A tyrosine on one of the target's helices offers a binder its broad aromatic ring, close to small hydrophobic side chains and glycines, with charged residues farther out. The target is an HPt domain-containing protein from a Chitinophagaceae bacterium, and the sequence shown may be just one domain of it. Every structure here is a prediction, and every verdict on binding is computed from those structures rather than measured.

Target: MNYRFSDHLDLAKLQEFYDGDPRLAVGVFDAFVMETVTALPELGNLYTSGDLAEFRRLVHKIKPGFLYVGLTSLYEKLSELEVRCGEVKQTSELSAHYAAVTTRLLVEVPWVENELGKLKELEAMAS

Starting minibinder, 65 residues: QITEEERDSILWLAEYYIKYRVGRSKSPEEAREERERARKLLERLLRKDGGTDEDFEWVEYLASQ

The two are predicted to dock like this:
Amino acid sequence: MNYRFSDHLDLAKLQEFYDGDPRLAVGVFDAFVMETVTALPELGNLYTSGDLAEFRRLVHKIKPGFLYVGLTSLYEKLSELEVRCGEVKQTSELSAHYAAVTTRLLVEVPWVENELGKLKELEAMAS
Amino acid sequence: QITEEERDSILWLAEYYIKYRVGRSKSPEEAREERERARKLLERLLRKDGGTDEDFEWVEYLASQ
């Protein structure tokens, strides 16, 4: 019985990373959901407070997980945001870029959460 | 040879996989299985990126934490 990832996710990258083995993916998706959910309120607080250095540091820290759960386009947008953090003097200069990122997070993180639920059901069935 | 960005990604996987899967294992056997899955994944990524023997030793160290 073959597991199939949602078409919302970058299937080519997921095949590249996990070689069709969803058991490798469940651990990574679990880590991403737990790390990303915890980080999102802090990211917003750093943006609003204008702490550009810590905002950039947190973007850098969370960015890799997006690639490993197949949110490649959002990973690329975060990479661009991180570069821009080094080019501006204050977070308010990033407002359009950050708004685009938060809009995509609201849509795309639930895709990953749904996938994790399916992966956990598969993991439970294998016991 | 891996890039700095690829190295940072491997560190992300090692730290957070260990934190959220190995650290929550209910038995030594489960922890060992999760560490082996982490090692397998990290080694696979290194092979795709052209990792050296030193990179594989580094991954072994990270996976043993």

That tyrosine is the target's Y68. The binder's first helix lies across Y68, V28 and A31, while its second reaches the target's stretch from E16 to L24. All mutations are in the binder, and each mutant is made from and compared with the working design, the best so far.

What does R21H do in the first helix? It is predicted to be harmless, and the working design stays as it is. The arginine rests against the target's G27 and D30 and forms salt bridges with D30 and E123. Histidine keeps only the G27 contact, which suggests that those bridges are dispensable.

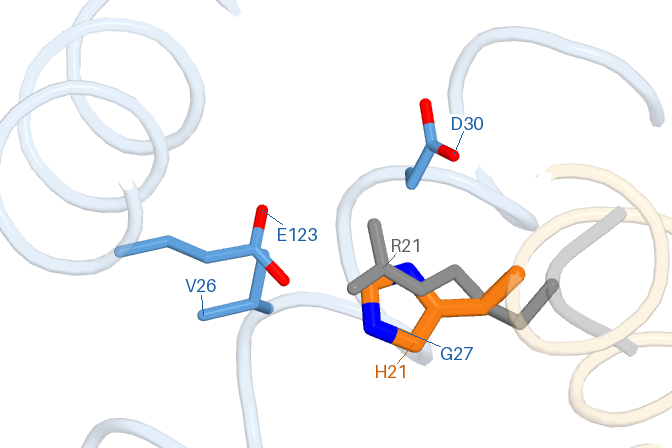
R21H near the target's G27, D30 and E123, with the old side chain gray, the new one orange and target residues blue. In every panel, a dashed line is a polar contact in that particular model; a bond that most other predictions lack is treated as absent in the text.

How does K48S fare in the second helix? Predicted binding is weaker. Lysine lies against the target's E16, whereas serine makes no lasting contact. A long, positive side chain probably suits this acidic neighbor better than a short, neutral one.

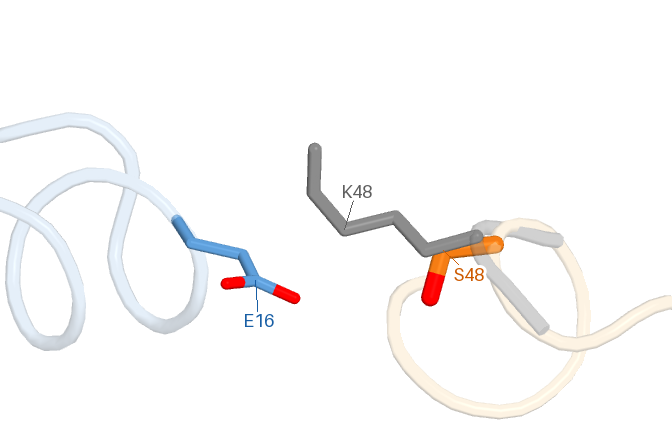
K48S beside the target's E16.

What about I10L, which moves a branch on a first-helix side chain? It is predicted to improve binding and joins the working design. Isoleucine has no regular contact with the target, and leucine only grazes Y68, but the binder's W12 now meets the target's A31 and its R37 packs against R23. Leucine generally suits helices better than isoleucine, so it may help indirectly, by settling the helix.

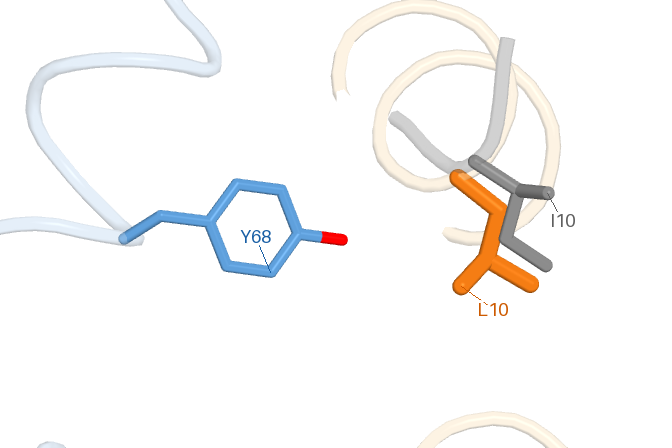
I10L with the target's Y68.

What follows from L45H in the second helix? Predicted binding is much weaker. Histidine touches the same target rings as leucine, F17 and Y68, although a salt bridge from the binder's K40 to the target's D21 disappears. The likely lesson is that touching is not enough: a polar ring is a poor substitute for hydrocarbon against these aromatic residues.

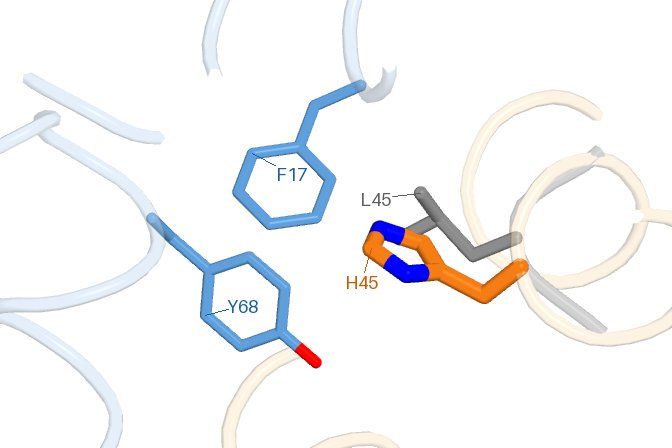
L45H with the target's F17 and Y68.

How does the first helix take Y17Q? The mutant is a far poorer predicted binder, with no reliable placement on the target. Tyrosine covers the target's G27 and V28. Glycine has no side chain, leaving room for a flat ring to approach the backbone, and a flexible, polar glutamine probably cannot cover that surface as well.

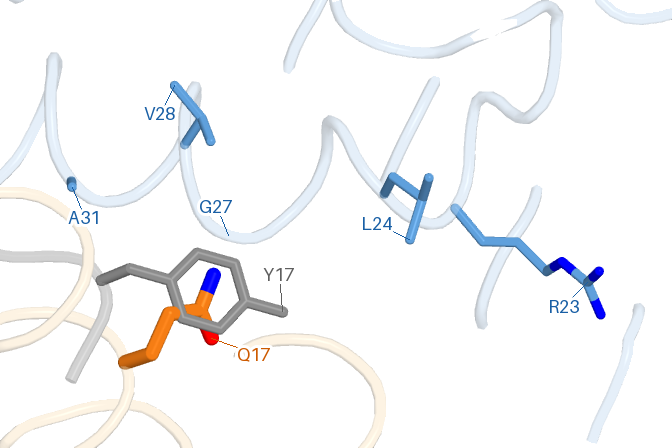
Y17Q among the target's L24, G27, V28 and A31.

What happens with E5Q+Y20L, both in the first helix? The pair is predicted to impair binding severely. Glutamine preserves the hydrogen bond from position 5 to the target's Y75. Tyrosine at 20 lies on the target's A31, M34 and E35 and hydrogen-bonds to E35, while leucine touches D30, A31 and M34 and gives up E35. Salt bridges also shift, with the binder's R24 and K48 gaining them and K19 and K40 losing them. The missing tyrosine is a plausible cause, but the lost charge at position 5 could matter too.

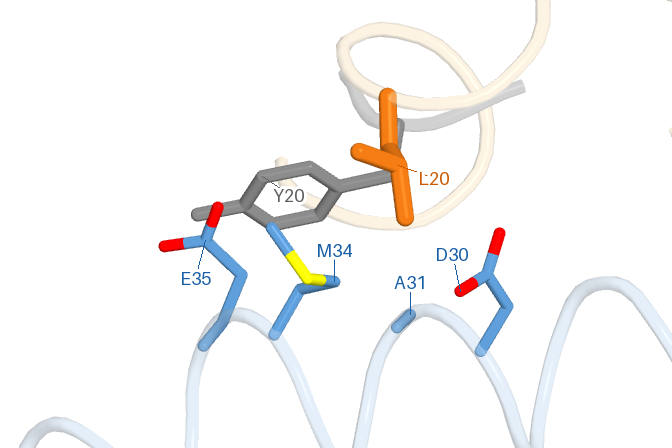
Y20L with the target's D30, A31, M34 and E35.

What does R21W make of the arginine's site? It is predicted to be very harmful. Tryptophan spreads over the target's V26, G27, D30 and E123, but without arginine's salt bridges. The binder's W12 loses A31, R37 loses R23 and K40 loses D21, though R24 and R44 gain contacts. Since histidine gives up the same bridges at no apparent cost, tryptophan's bulk is the likelier problem.

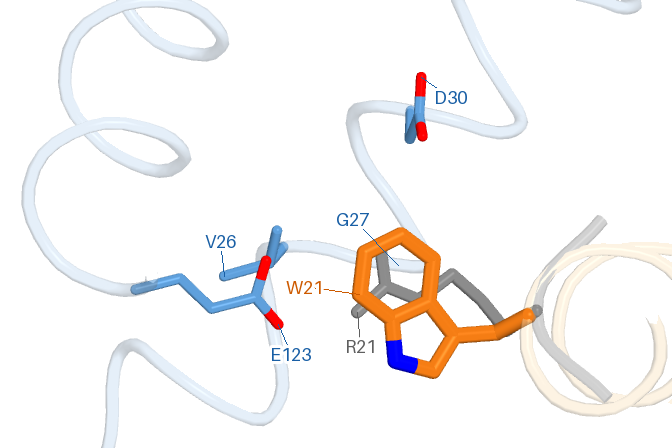
R21W with the target's V26, G27, D30 and E123.

And R21N+R37Y, one mutation in each contacting helix? Predicted binding is far weaker, and the model cannot place the binder with confidence. In the working design, R21 reaches the target's G27, D30 and E123, and R37 lies along its R23 and L24. Asparagine is shorter than arginine and tyrosine more rigid, but the effects of the two cannot be separated.

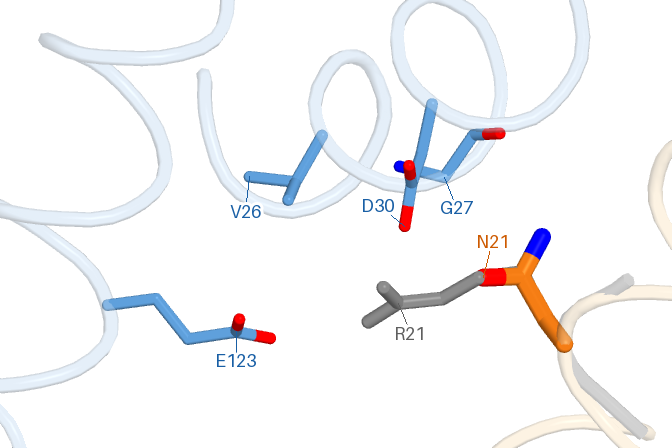
R21N near the target's G27, D30 and E123.

Where does S9I+R37Q leave us? With a much poorer predicted binder, whose position on the target is uncertain. The small S9 in the first helix sits against the target's Y68, where a branched isoleucine might crowd the ring. Glutamine shortens the side chain that lies along the target's R23 and L24. Either could be responsible.

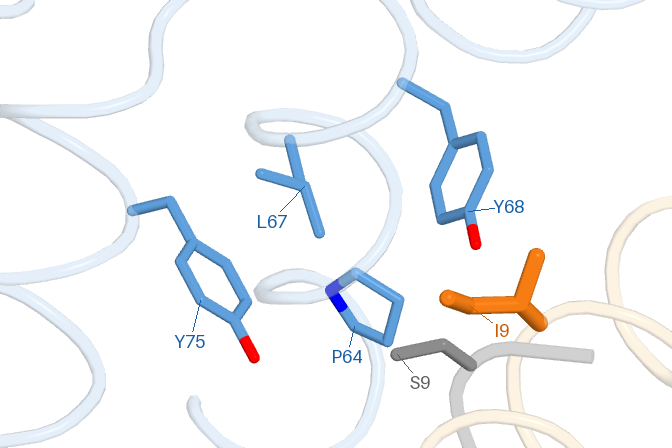
S9I with the target's P64, L67, Y68 and Y75.

What comes of S9W+Y20K? The pair is predicted to impair binding. Where serine touches only the target's Y68, tryptophan also reaches V28, P64 and G65, while lysine abandons the tyrosine's contacts with A31, M34 and E35. The binder shifts: its W12 leaves the target's F32 and P64, and its E5 moves from Y75 to H60 and P64, near the like charge of E82. The new tryptophan may be displacing W12, though losing Y20 could also explain the result.

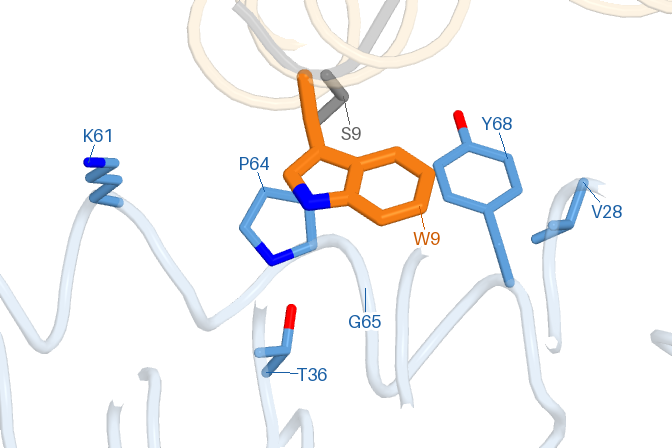
S9W with the target's V28, P64, G65 and Y68, the old binder laid onto the new pose.

How does K19Y play out in the first helix? It is predicted to be harmful. Lysine forms a salt bridge with the target's E35, and tyrosine finds no steady partner. The mutant appears to surrender a charge pair and get nothing for its ring.

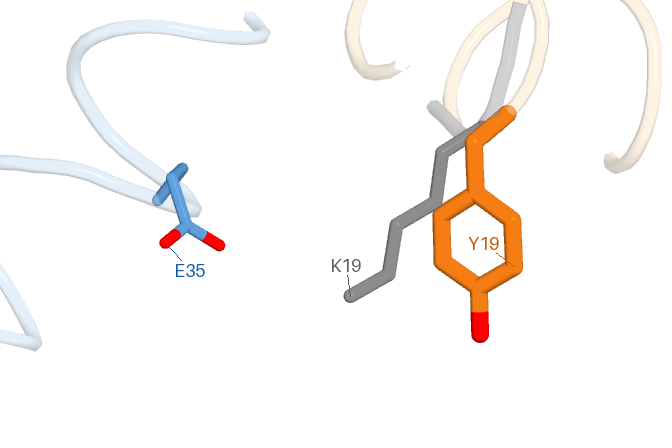
K19Y beside the target's E35.

What is the effect of D8Q+R44E? Predicted binding is much weaker. In the first helix, glutamine packs against the target's H60, which aspartate only brushes. In the second, R44 hydrogen-bonds to the backbone of the target's E16 and F17 and forms a salt bridge with D19, and glutamate does none of this. The binder's Y17 and R37 lose contacts too, while L41 gains one. Reversing a charge beside D19 is the likelier culprit, although it is not tested alone.

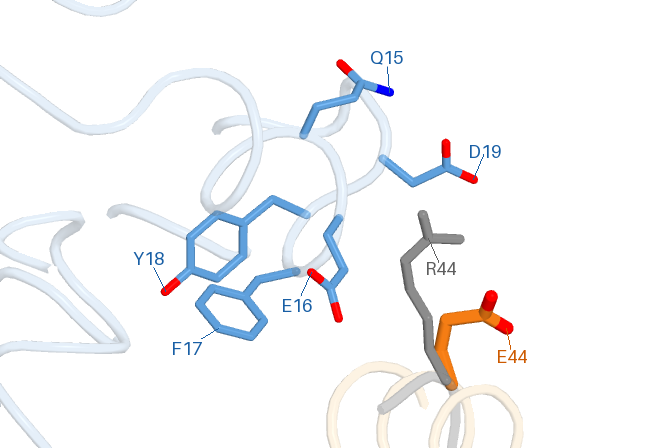
R44E with the target's E16, F17 and D19.

What about L13W, in the middle of the first helix? It is predicted to impair binding greatly, and no dependable complex emerges. Leucine fits against the target's V28 and Y68. Tryptophan is also hydrophobic, but probably too large for that space.

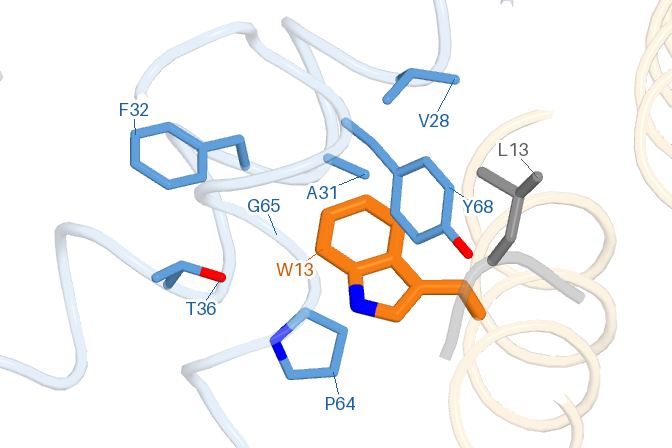
L13W among the target's V28, F32, P64, G65 and Y68.

What does A63V do, out in the third helix? Predicted binding is much stronger, and the mutation enters the working design. Neither alanine nor valine makes steady contact with the target, so the contacts do not explain the gain. Better packing within the binder is one possibility.

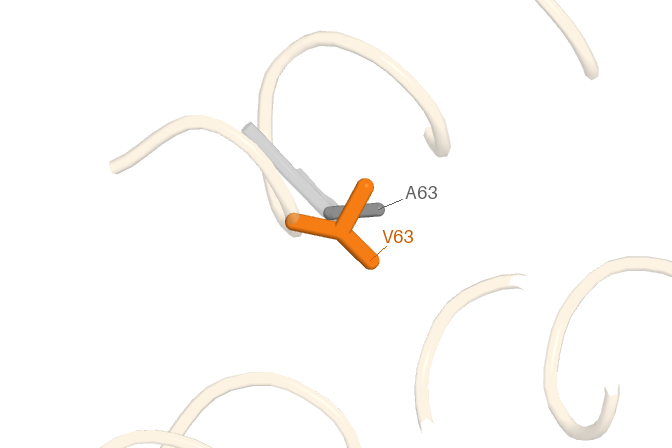
A63V, with no target residue close enough to be drawn.

How does Y16S+A38L compare? It is a better predicted binder, and both mutations are carried forward. In the first helix, Y16 rests on the target's E35, whereas serine just skims A31 and E35. Position 38, in the second helix, has no lasting target contact as alanine or leucine. The binder even loses K19's salt bridge with E35 and a backbone hydrogen bond between S9 and the target's Y68. Nothing in these contacts accounts for the improvement, and neither mutation can be credited alone.

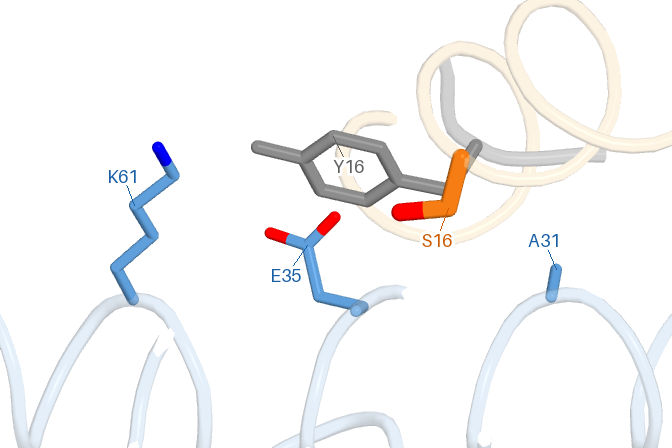
Y16S with the target's A31, E35 and K61.

What do we get from R21I+R44K? The pair is predicted to be very harmful. Isoleucine keeps the target's G27 but loses D30 and E123. Lysine retains R44's charge and its hydrogen bond to the backbone of E16, yet loses F17 and D19. The binder's L41 and L45 also part from the target's Y18 and Y68, respectively, although K19 regains its bridge. Arginine's forked tip can engage several partners at once, which lysine may fail to copy, but I21 could share the blame.

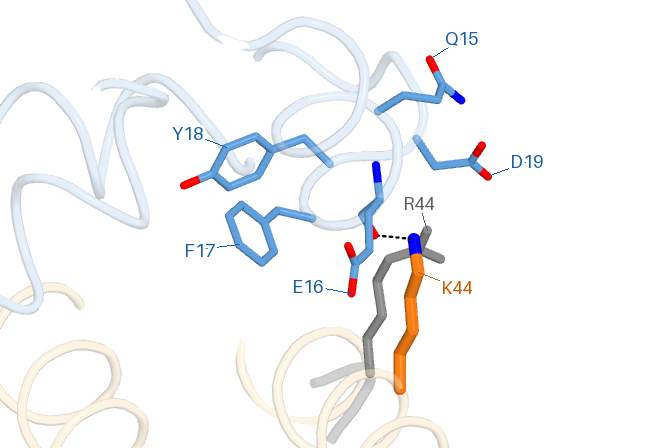
R44K with the target's E16, F17 and D19.

What happens with L10H? Predicted binding is weaker. Histidine grazes the target's Y68 just as leucine does, but the binder's R37 loses the packing against R23 that came with I10L. This fits an indirect role for position 10, with leucine supporting the helix better than either isoleucine or histidine.

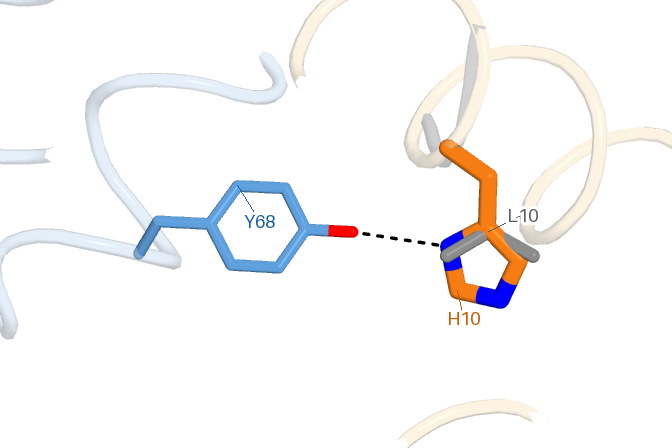
L10H with the target's Y68.

And what of Y17P? The mutant is a far poorer predicted binder. Proline touches the target's A31 instead of G27 and V28, and new contacts from the binder's W12 to V28 and S16 to E35 do not compensate. Like glutamine, proline removes the aromatic ring, and it may also distort the helix because it cannot donate a backbone hydrogen bond.

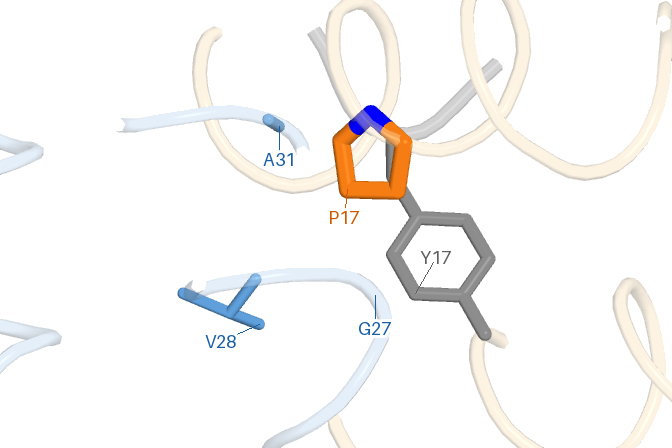
Y17P with the target's G27, V28 and A31.

The best design overall is therefore I10L+Y16S+A38L+A63V, a far better predicted binder than the start, with a confidently modelled interface.

Final design: QITEEERDSLLWLAESYIKYRVGRSKSPEEAREERERLRKLLERLLRKDGGTDEDFEWVEYLVSQ

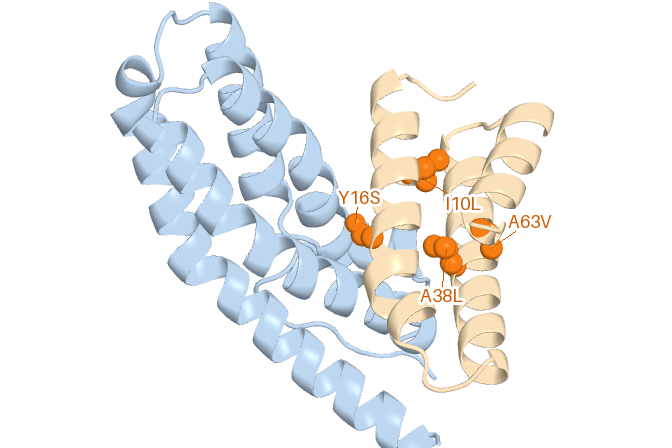
The final complex, with the target pale blue, the binder pale orange and side chains that differ from the start as orange spheres.

So what does this target want? The predictions favor a hydrophobic center with closely matched shapes: the binder's L13 against the target's V28 and Y68, an aromatic Y17 over G27 and V28, and a nonpolar L45 against F17 and Y68. The binder's W12 covers the target's F32, P64, G65 and Y68, though it is never varied. A small S9 and an aromatic Y20 also look worth keeping, on evidence from paired mutations only.

Around that center, the predictions favor long, positive side chains facing the target's acidic residues: K48 by E16, probably R44 by D19 and the neighboring backbone, and lysine over tyrosine at 19, near E35. Position 21 accepts arginine or histidine. They disfavor tryptophan at 13 or 21, glutamine or proline at 17, histidine at 10 or 45, and probably a negative charge at 44. The predicted gains come from leaving the central contacts in place and changing residues at the margin or away from the target: leucine at 10, valine at 63, and serine at 16 together with leucine at 38.